# Binder Variants Against the Sigma Factor SigK

Our target is the ECF RNA polymerase sigma factor SigK from Aeoliella, possibly just one domain of it.

Target sequence: MDEGLNREPEADYEEFVQHLTKEQTYLLNYITALLCGDVLAAENVLQETNLVLWRKATEFTSGTSFRAWSRKVAHWQIMAYLRDIRRDRHVFSEELIAQISNRDAEFATDPETRGALRDCIKKLHQTQSELVKLRYEESLPIGTIAERAGRSEDAIRSALLRIRRSLLSCIESKLSPE

Starting binder, a 67-residue minibinder: QLSPNLEKLESLHDLLIFLYRELAEAGDDPAEREELEDEIEDTTFSEAYHLANNPGDVEAFAAYIRR

Here is the predicted structure of the unmutated complex.
Amino acid sequence: MDEGLNREPEADYEEFVQHLTKEQTYLLNYITALLCGDVLAAENVLQETNLVLWRKATEFTSGTSFRAWSRKVAHWQIMAYLRDIRRDRHVFSEELIAQISNRDAEFATDPETRGALRDCIKKLHQTQSELVKLRYEESLPIGTIAERAGRSEDAIRSALLRIRRSLLSCIESKLSPE
Amino acid sequence: QLSPNLEKLESLHDLLIFLYRELAEAGDDPAEREELEDEIEDTTFSEAYHLANNPGDVEAFAAYIRR
């Protein structure tokens, strides 16, 4: 069957191309940040992201945030890329990888610590609680959160850092023997 | 076959491993190291948040990372 049965207005395609073009630098910066400065990998992921965005052009709803939508697509492409390179990860010390995995497994199997985290999140001030939901529940990129809040990305990162440190302190207090 | 939350948890764990790799290979640029450390901490909390709010995926995720 012909995959080209979609019937979009020409104004929508022109708007889409304008959005896509305007966002290339932003998307590259976003992908590069999540790939920790690996520009060559980021360029490859951006190319794959652009192909997906183009194929899904009719799924973009005019009047909504193109940046938020395109970042979600880029996020999935980053995860796919990282999954693809995973088999070569013995470049690092196997001991470091095991330590990270063991820490995560210990948290996953410790319902007391998970419960303390939930309780401590409920104690956050309303503005802090909203940031936690946007970042960790809704998985929005920092740039999207910054746009919505009218703040810089650095300001959002700093706020989240302070929240994480406050939550860690709260959790440690709850788990201390009395 | 994986639930969407479990796929996300697995991706976050893989990203965490990648970020630690990048940190180990980073030079002495303090700005680069600080960014990596923030991303590691942010990713770690994202895993913790999802595990705390999705207890049905805990056992499967633990099996994945012990693999």
């Amino acid at each position: 069957m012909d995959e080209g049965l979609n019937r979009e207005p020409e104004a929508d395609y022109e708007e889409f191309v304008q959005h896509l073009t305007k966002e290339q630098t932003y998307l590259l910066n976003y992908i590069t940040a999540l790939l920790c400065g690996d520009v060559l990998a980021a360029e490859n992921v951006l190319q794959e992201t652009n192909l997906v965005l183009w194929r899904k052009a009719t799924e973009f709803t005019s009047g909504t945030s193109f940046r938020a939508w395109s970042r979600k697509v880029a996020h999935w492409q980053i995860m796919a890329y990282l999954r693809d390179i995973r088999r070569d990860r013995h470049v690092f010390s196997e001991e470091l990888i095991a330590q990270i995995s063991n820490r995560d497994a210990e948290f996953a199997t410790d319902p007391e610590t998970r419960g303390a985290l939930r309780d401590c999140i409920k104690k956050l001030h309303q503005t802090q609680s909203e940031l936690v939901k946007l970042r960790y529940e809704e998985s929005l990129p920092i740039g999207t959160i910054a746009e919505r809040a009218g703040r810089s990305e650095d300001a959002i990162r700093s706020a989240l850092l302070r929240i994480r440190r406050s939550l860690l302190s709260c959790i440690e207090s709850k788990l201390s023997p009395e | 076959q994986l639930s969407p939350n479990l796929e996300k948890l697995e991706s976050l764990h893989d990203l965490l491993i990648f970020l630690y790799r990048e940190l180990a290979e980073a030079g002495d640029d303090p700005a680069e190291r600080e960014e990596l450390e923030d991303e590691i901490e942010d990713t770690t909390f994202s895993e913790a948040y999802h595990l705390a709010n999705n207890p049905g995926d805990v056992e499967a995720f633990a099996a994945y990372i012990r693999r």

Nothing here has been tested at the bench: the structures, and every effect on binding, are a model's predictions.

## Variant 1: H13→R and D42→A

We begin with two replacements in the binder, H13→R on helix 1 and D42→A on helix 2. This variant ranks far lower than the parent sequence, which stays as it is. In the parent, H13 hydrogen-bonds to the target's S101 and D104, while D42 forms salt bridges with the target's R135 and R164 and a hydrogen bond to its Y136. The model cannot place the variant reliably, so its new contacts are unknown. Alanine has no charge to offer two arginines, which probably hurts, but H13→R may contribute too.

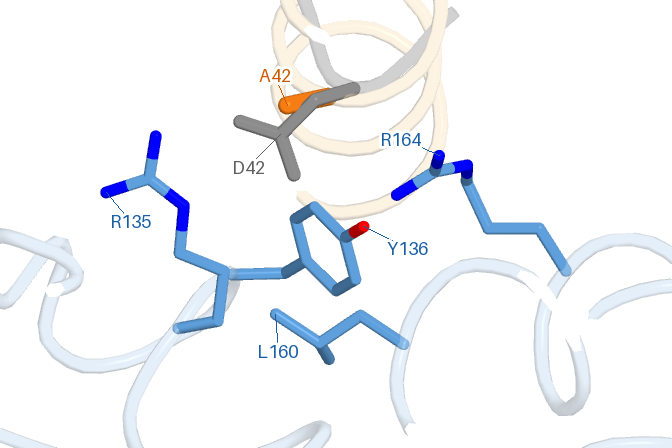
D42→A, with the variant laid onto the earlier pose: old side chain gray, new one orange, and target residues R135, Y136, L160 and R164 blue. Each close-up shows one of several predicted models, with close polar atoms joined by dashes; only those that persist from model to model count as bonds in the text.

## Variant 2: Y20→F and E25→R

Both replacements sit on helix 1 of the binder: Y20→F and E25→R. Predicted binding is weaker, and the parent sequence is kept. Y20 packs against the target's I100 and hydrogen-bonds to its R103. F20 keeps the packing but, lacking a hydroxyl, loses the hydrogen bond, a likely part of the cost. Residue 25 has no steady contact with the target before or after. The binder also shifts, so the blame can't be assigned cleanly.

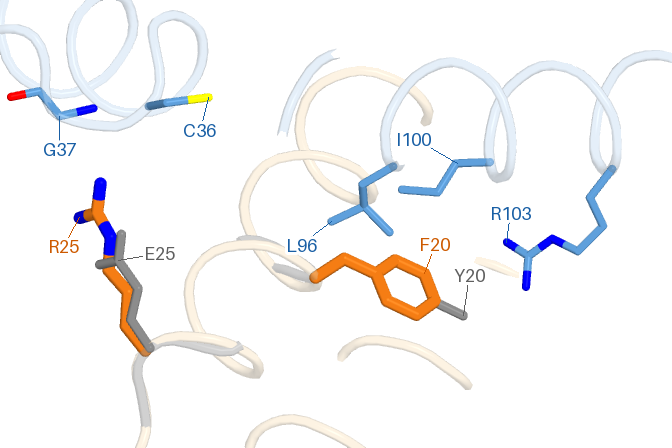
Y20→F and E25→R, with the old binder laid onto the new pose, near target residues L96, I100 and R103.

## Variant 3: N53→Y and I65→V

Now N53→Y, near the end of helix 2, together with I65→V on helix 3. This pair is predicted to boost binding, so both replacements are carried forward into a new parent sequence. N53 only grazes the target's R118, whereas Y53 packs against R118 and I121. That larger aromatic surface is a plausible source of the gain. V65 still packs on the target's S101 and A105 but gives up D104, which the binder's F61 now covers. The two replacements arrive together, so neither can claim the credit.

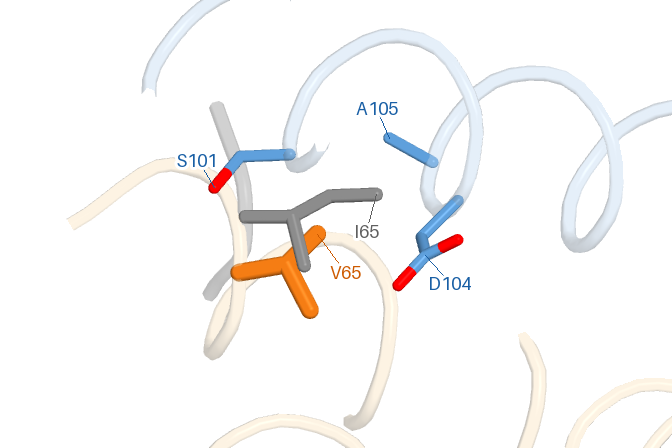
I65→V beside target residues S101, D104 and A105.

## Variant 4: F45→N and L51→R

Two helix 2 residues change here: F45→N and L51→R. The result is far inferior by the score, and the parent sequence stands. F45 packs against the target's L117, Y136, R164 and L167; L51 packs against its F107 and A108. The model finds no dependable placement for the variant. Both replacements put polar or charged groups where the binder had greasy ones, which probably strips away packing, though we can't tell which matters more.

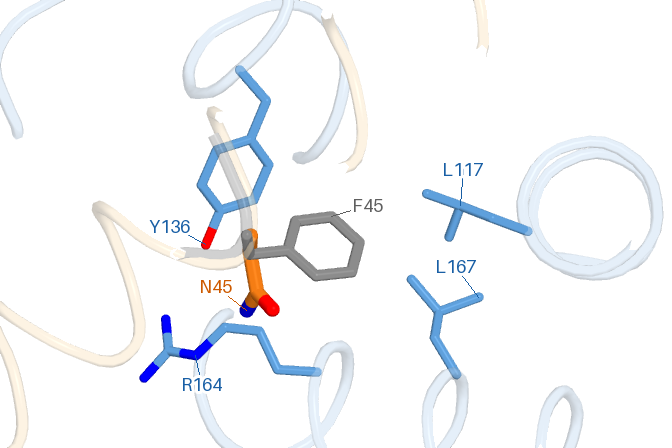
F45→N, with the variant laid onto the earlier pose, near target residues L117, Y136, R164 and L167.

## Variant 5: L16→F and E41→Y

This one combines L16→F on helix 1 with E41→Y on helix 2. It ranks level with the parent sequence, so neither replacement is kept. F16 holds on to the target's I100 and adds packing on D104. Y41, having no negative charge, loses E41's salt bridges with the target's R164 and R165. A gain and a loss may be cancelling out, but the pose also shifts and several contacts elsewhere change, so that remains a guess.

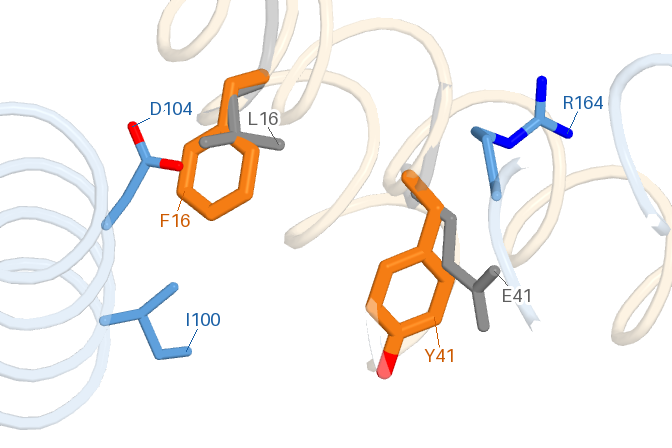
L16→F and E41→Y, with the old binder laid onto the new pose, near target residues I100, D104 and R164.

## Variant 6: Y20→R and R66→S

Y20 on helix 1 becomes arginine, and R66 on helix 3 becomes serine. Predicted binding is essentially unchanged, and the parent sequence remains. R20 still packs on the target's I100 and gains a salt bridge with its D104. Meanwhile, S66 loses R66's packing on the target's A105, and the binder's H13 lets go of D104. The new charge pairing perhaps makes up for what is lost.

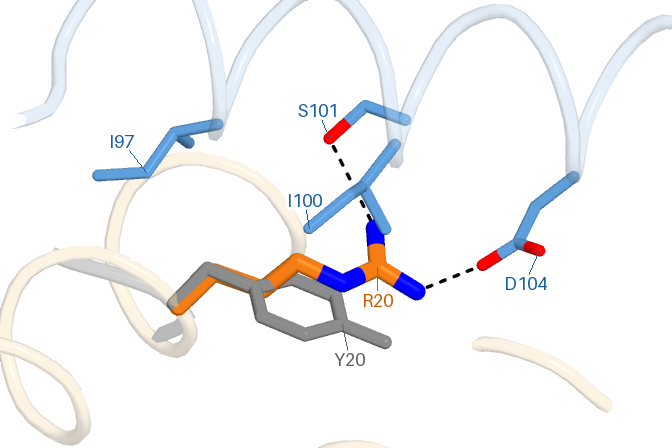
Y20→R, with the old binder laid onto the new pose, near target residues I97, I100, S101 and D104.

## Variant 7: L51→I and Y53→N

On helix 2, L51→I comes with Y53→N, which puts back the starting residue at 53. The variant is expected to be a weaker binder, and the parent sequence holds. I51 keeps its packing on the target's F107 and A108 and even adds R114. N53, however, merely brushes R118 and no longer reaches I121. The lost aromatic surface at 53 is the likelier culprit, although the pair doesn't isolate it.

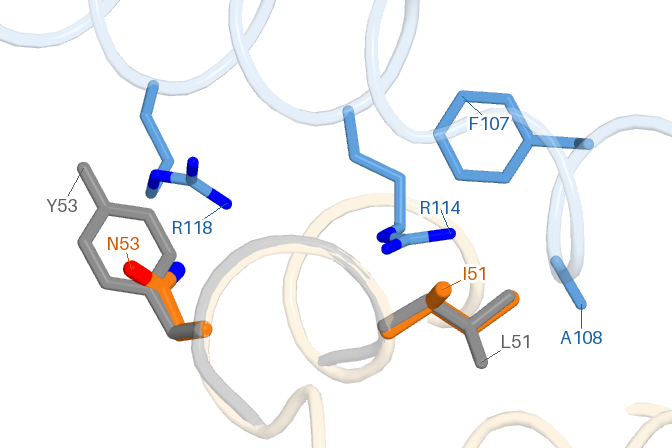
L51→I and Y53→N, with the old binder laid onto the new pose, near target residues F107, A108, R114 and R118.

## Variant 8: L16→F and A62→L

L16→F returns, this time with A62→L on helix 3. The variant is superior by the score, and both replacements join the parent sequence. F16 swaps the target's I100 for S101 and D104. A62 had only slight contact with the target, but L62 packs on its A105 and T109. More nonpolar bulk on helix 3 may well help. Some packing by the binder's L51, V58 and F61 is lost along the way, and the two replacements can't be separated.

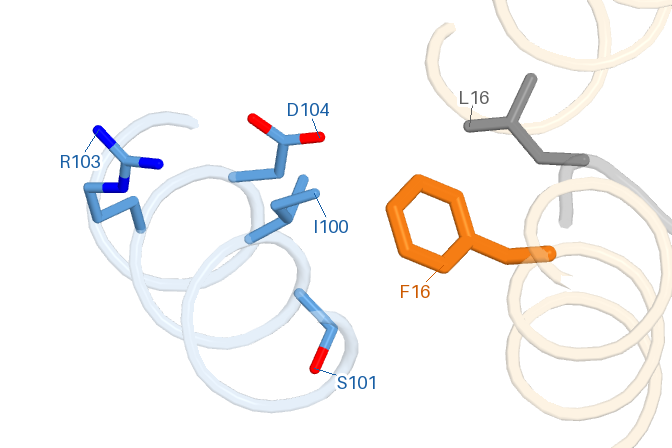
L16→F near target residues I100, S101, R103 and D104.

## Variant 9: D28→N and D42→E

We return to D42, now D42→E, alongside D28→N in a loop. Predicted binding is weaker, so the parent sequence stays. E42 keeps the salt bridges with the target's R135 and R164 and the hydrogen bond to its Y136, and it even packs on R164. N28, like D28, has no steady contact with the target. The listed contacts simply don't explain the drop.

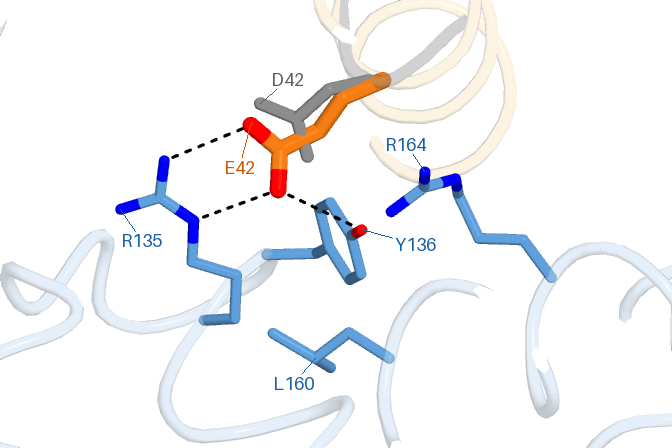
D42→E, with the old binder laid onto the new pose, near target residues R135, Y136, L160 and R164.

## Variant 10: A52→Y and R66→Y

Next come A52→Y on helix 2 and R66→Y on helix 3. Together they are predicted to diminish binding severely, and the parent sequence is retained. A52 packs against the target's R114 and L117, and its backbone hydrogen-bonds to R118. Y52 packs only on R118, and the neighboring Y53 is pushed off R118 toward the target's E137. Tyrosine is probably too large for this spot. Residue 66 makes only light contact either way.

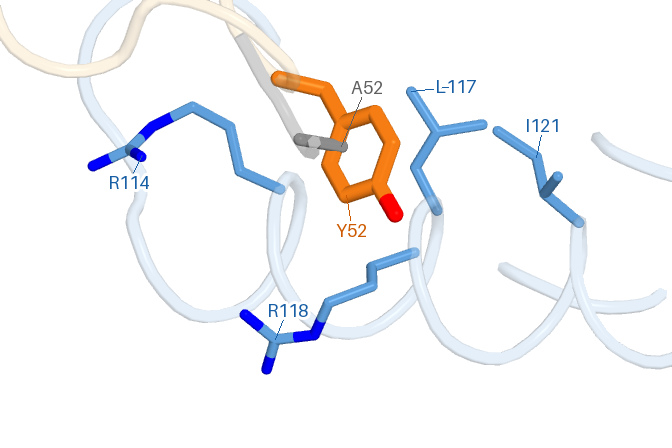
A52→Y near target residues R114, L117, R118 and I121.

## Variant 11: Y20→I and E25→P

Helix 1 takes Y20→I and E25→P. The variant ranks far lower, and the parent sequence is unchanged. I20 has no steady contact with the target, where Y20 packs on I100. The binder moves, with other residues now touching the target's Y30, C36 and R67. Proline tends to disrupt helices, so P25 may be as much to blame as the lost aromatic ring.

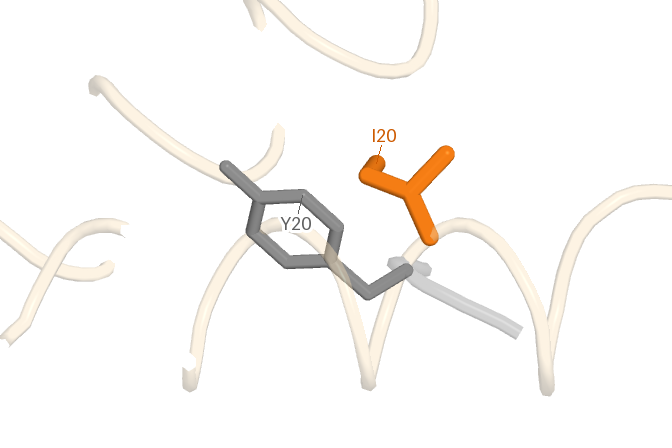
Y20→I, with the old binder laid onto the new pose; no target residue lies close enough to be drawn.

## Variant 12: D42→V and R66→T

Here D42→V on helix 2 is paired with R66→T on helix 3. Predicted binding is much weaker, and we keep the parent sequence. V42 just grazes the target's Y136 and R164; both salt bridges and the hydrogen bond are gone. An uncharged side chain can't pair with arginines, which likely accounts for much of the fall. R66 touches the target only lightly, and T66 does no better.

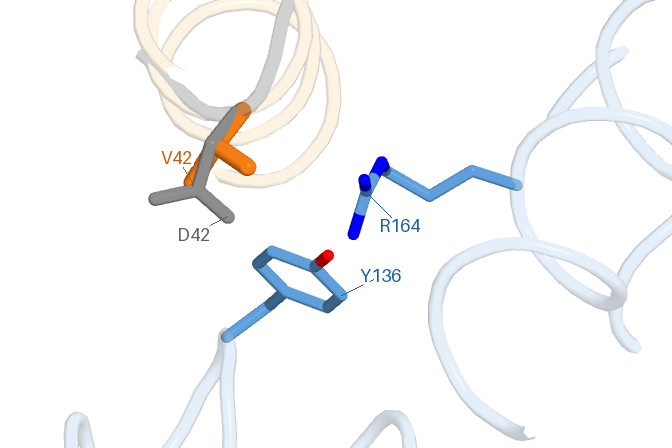
D42→V, with the old binder laid onto the new pose, near target residues Y136 and R164.

## Variant 13: A24→Y and D42→W

A24→Y on helix 1 joins D42→W on helix 2. This is expected to be a far weaker binder, and the parent sequence survives. W42 packs on the target's R135, Y136 and S139, and its side chain hydrogen-bonds to the backbone of R135. Y24 gains packing on the target's F92. Even so, D42's salt bridges disappear, along with the one between the binder's E41 and the target's R165. Extra contact apparently doesn't replace the missing charge.

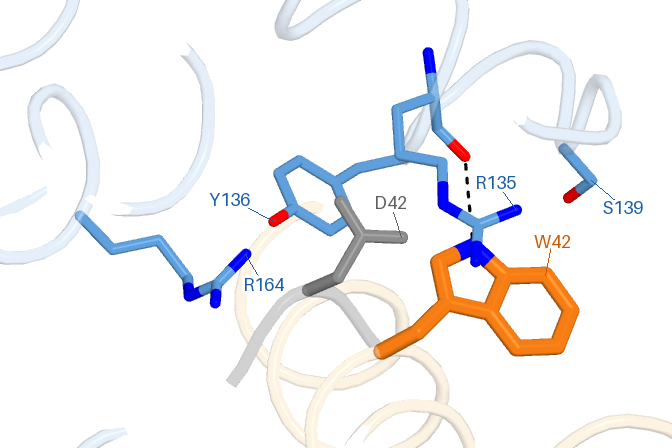
D42→W near target residues R135, Y136, S139 and R164.

## Variant 14: Y49→F and A52→K

Both replacements are on helix 2: Y49→F and A52→K. By the score the variant is far inferior, leaving the parent sequence in place. F49 keeps all of Y49's packing and adds the target's L117, but loses the hydrogen bond to E137. K52 loses its packing on R114 and L117, as well as the backbone hydrogen bond to R118. Placing a positive lysine beside target arginines is probably unfavorable, though the missing hydroxyl at 49 may also count.

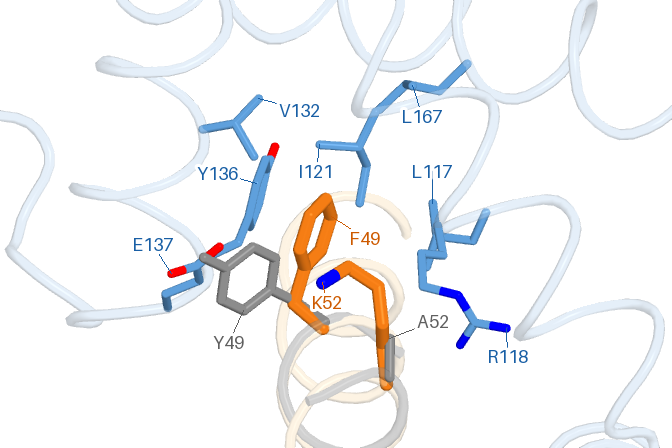
Y49→F and A52→K, with the old binder laid onto the new pose, near target residues L117, R118, I121 and E137.

## Variant 15: D42→Y and Y53→W

Helix 2 again, with D42→Y and Y53→W. The pair ranks far below the parent sequence, which carries on. Y42 packs on the target's R135 and Y136 without any salt bridge, and the binder's D38 loses its own salt bridge with R164. W53 keeps R118 but drops I121. Lost charge pairing is the likely main problem, yet tryptophan at 53 isn't cleared of blame.

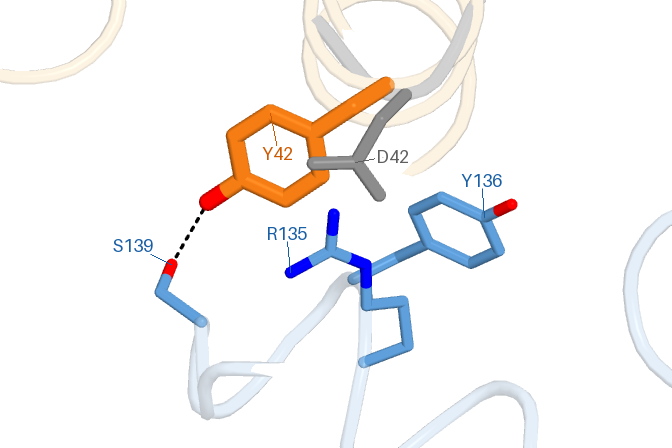
D42→Y, with the old binder laid onto the new pose, near target residues R135, Y136 and S139.

## Variant 16: A26→S and P55→W

A26→S lies in a loop, and P55→W at the start of helix 3. Predicted binding is much weaker, so the parent sequence remains. P55 barely meets the target's R114, while W55 packs on E94 and I97 in a quite different pose. Such a bulky side chain may not fit the original arrangement. Residue 26 has no steady contact with the target in either version.

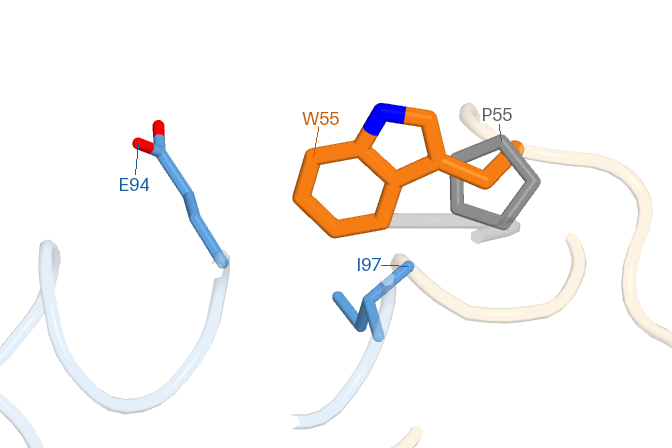
P55→W, with the old binder laid onto the new pose, near target residues E94 and I97.

## Variant 17: A48→L and Y53→F

On helix 2 we try A48→L with Y53→F. The score hardly moves, and the parent sequence is kept. L48 gains broad packing on the target's F107, A108, T113, R114 and L117. F53 still packs on R118 and I121, so the aromatic ring appears to do most of the work there, unless L48 is hiding a loss.

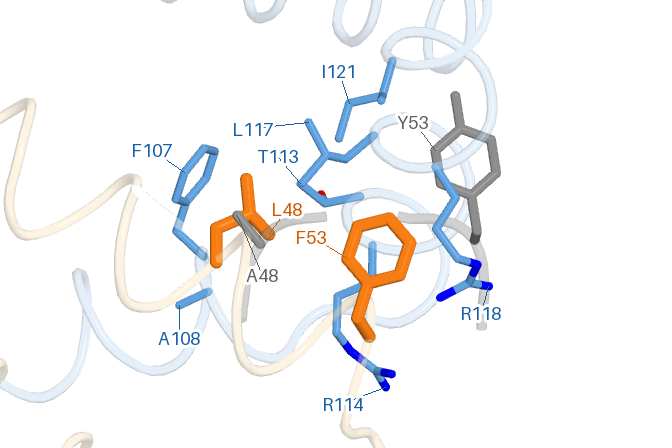
A48→L and Y53→F near target residues F107, A108, R114, L117, R118 and I121.

## Variant 18: A26→I and Y49→A

Finally, A26→I in the loop and Y49→A on helix 2. The variant ranks far lower, and the parent sequence stands. Y49 packs on the target's I121, V132, Y136 and E137 and hydrogen-bonds to E137. The model can't settle on a pose for the variant, but alanine is too small to supply that packing. Residue 26 had no steady contact to lose.

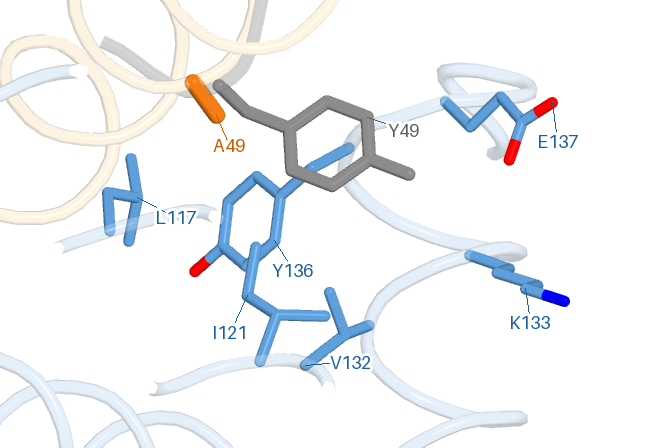
Y49→A, with the variant laid onto the earlier pose, near target residues L117, I121, V132, Y136 and E137.

## The overall best

The best design combines N53→Y, I65→V, L16→F and A62→L, and it ranks far higher than the starting binder.

Final binder sequence: QLSPNLEKLESLHDLFIFLYRELAEAGDDPAEREELEDEIEDTTFSEAYHLAYNPGDVEAFLAYVRR

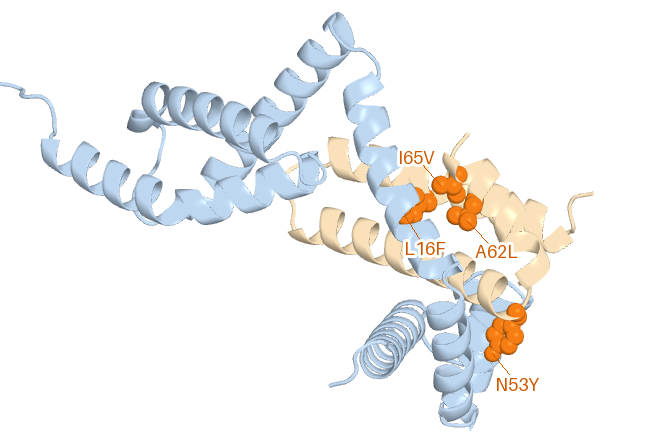
The whole final complex, target pale blue and binder pale orange, with side chains that differ from the start as orange spheres.

## What this target wants from a binder

The predictions favor a helix 2 that carries most of the interface. At 42, they favor aspartate facing the target's R135, R164 and Y136: alanine, valine, tryptophan, tyrosine and even glutamate all rank lower, though always alongside a second replacement. Nearby, D38 and E41 also pair with target arginines, but E41→Y alongside L16→F costs nothing overall, so E41 may be less critical.

Position 49 favors tyrosine, which offers both packing and a hydrogen bond to the target's E137. Position 45 seems to want a large nonpolar side chain, and 51 a nonpolar one, though their polar replacements were tried only together. Position 52 favors something small, since tyrosine and lysine both fare badly in their pairs. At 53, an aromatic ring against R118 and I121 looks useful: tyrosine and phenylalanine hold up, asparagine does not, and tryptophan is unresolved.

On helices 1 and 3, phenylalanine at 16 and leucine at 62 work well together, with valine at 65 packing nearby. Position 20 tolerates arginine, at least alongside R66→S, so an aromatic isn't strictly required there.

What to avoid, then, is losing the negative charge at 42, crowding 52, or trimming the aromatics at 49 and 53. Bulk at 55 and proline at 25 also look risky, though neither was tested alone.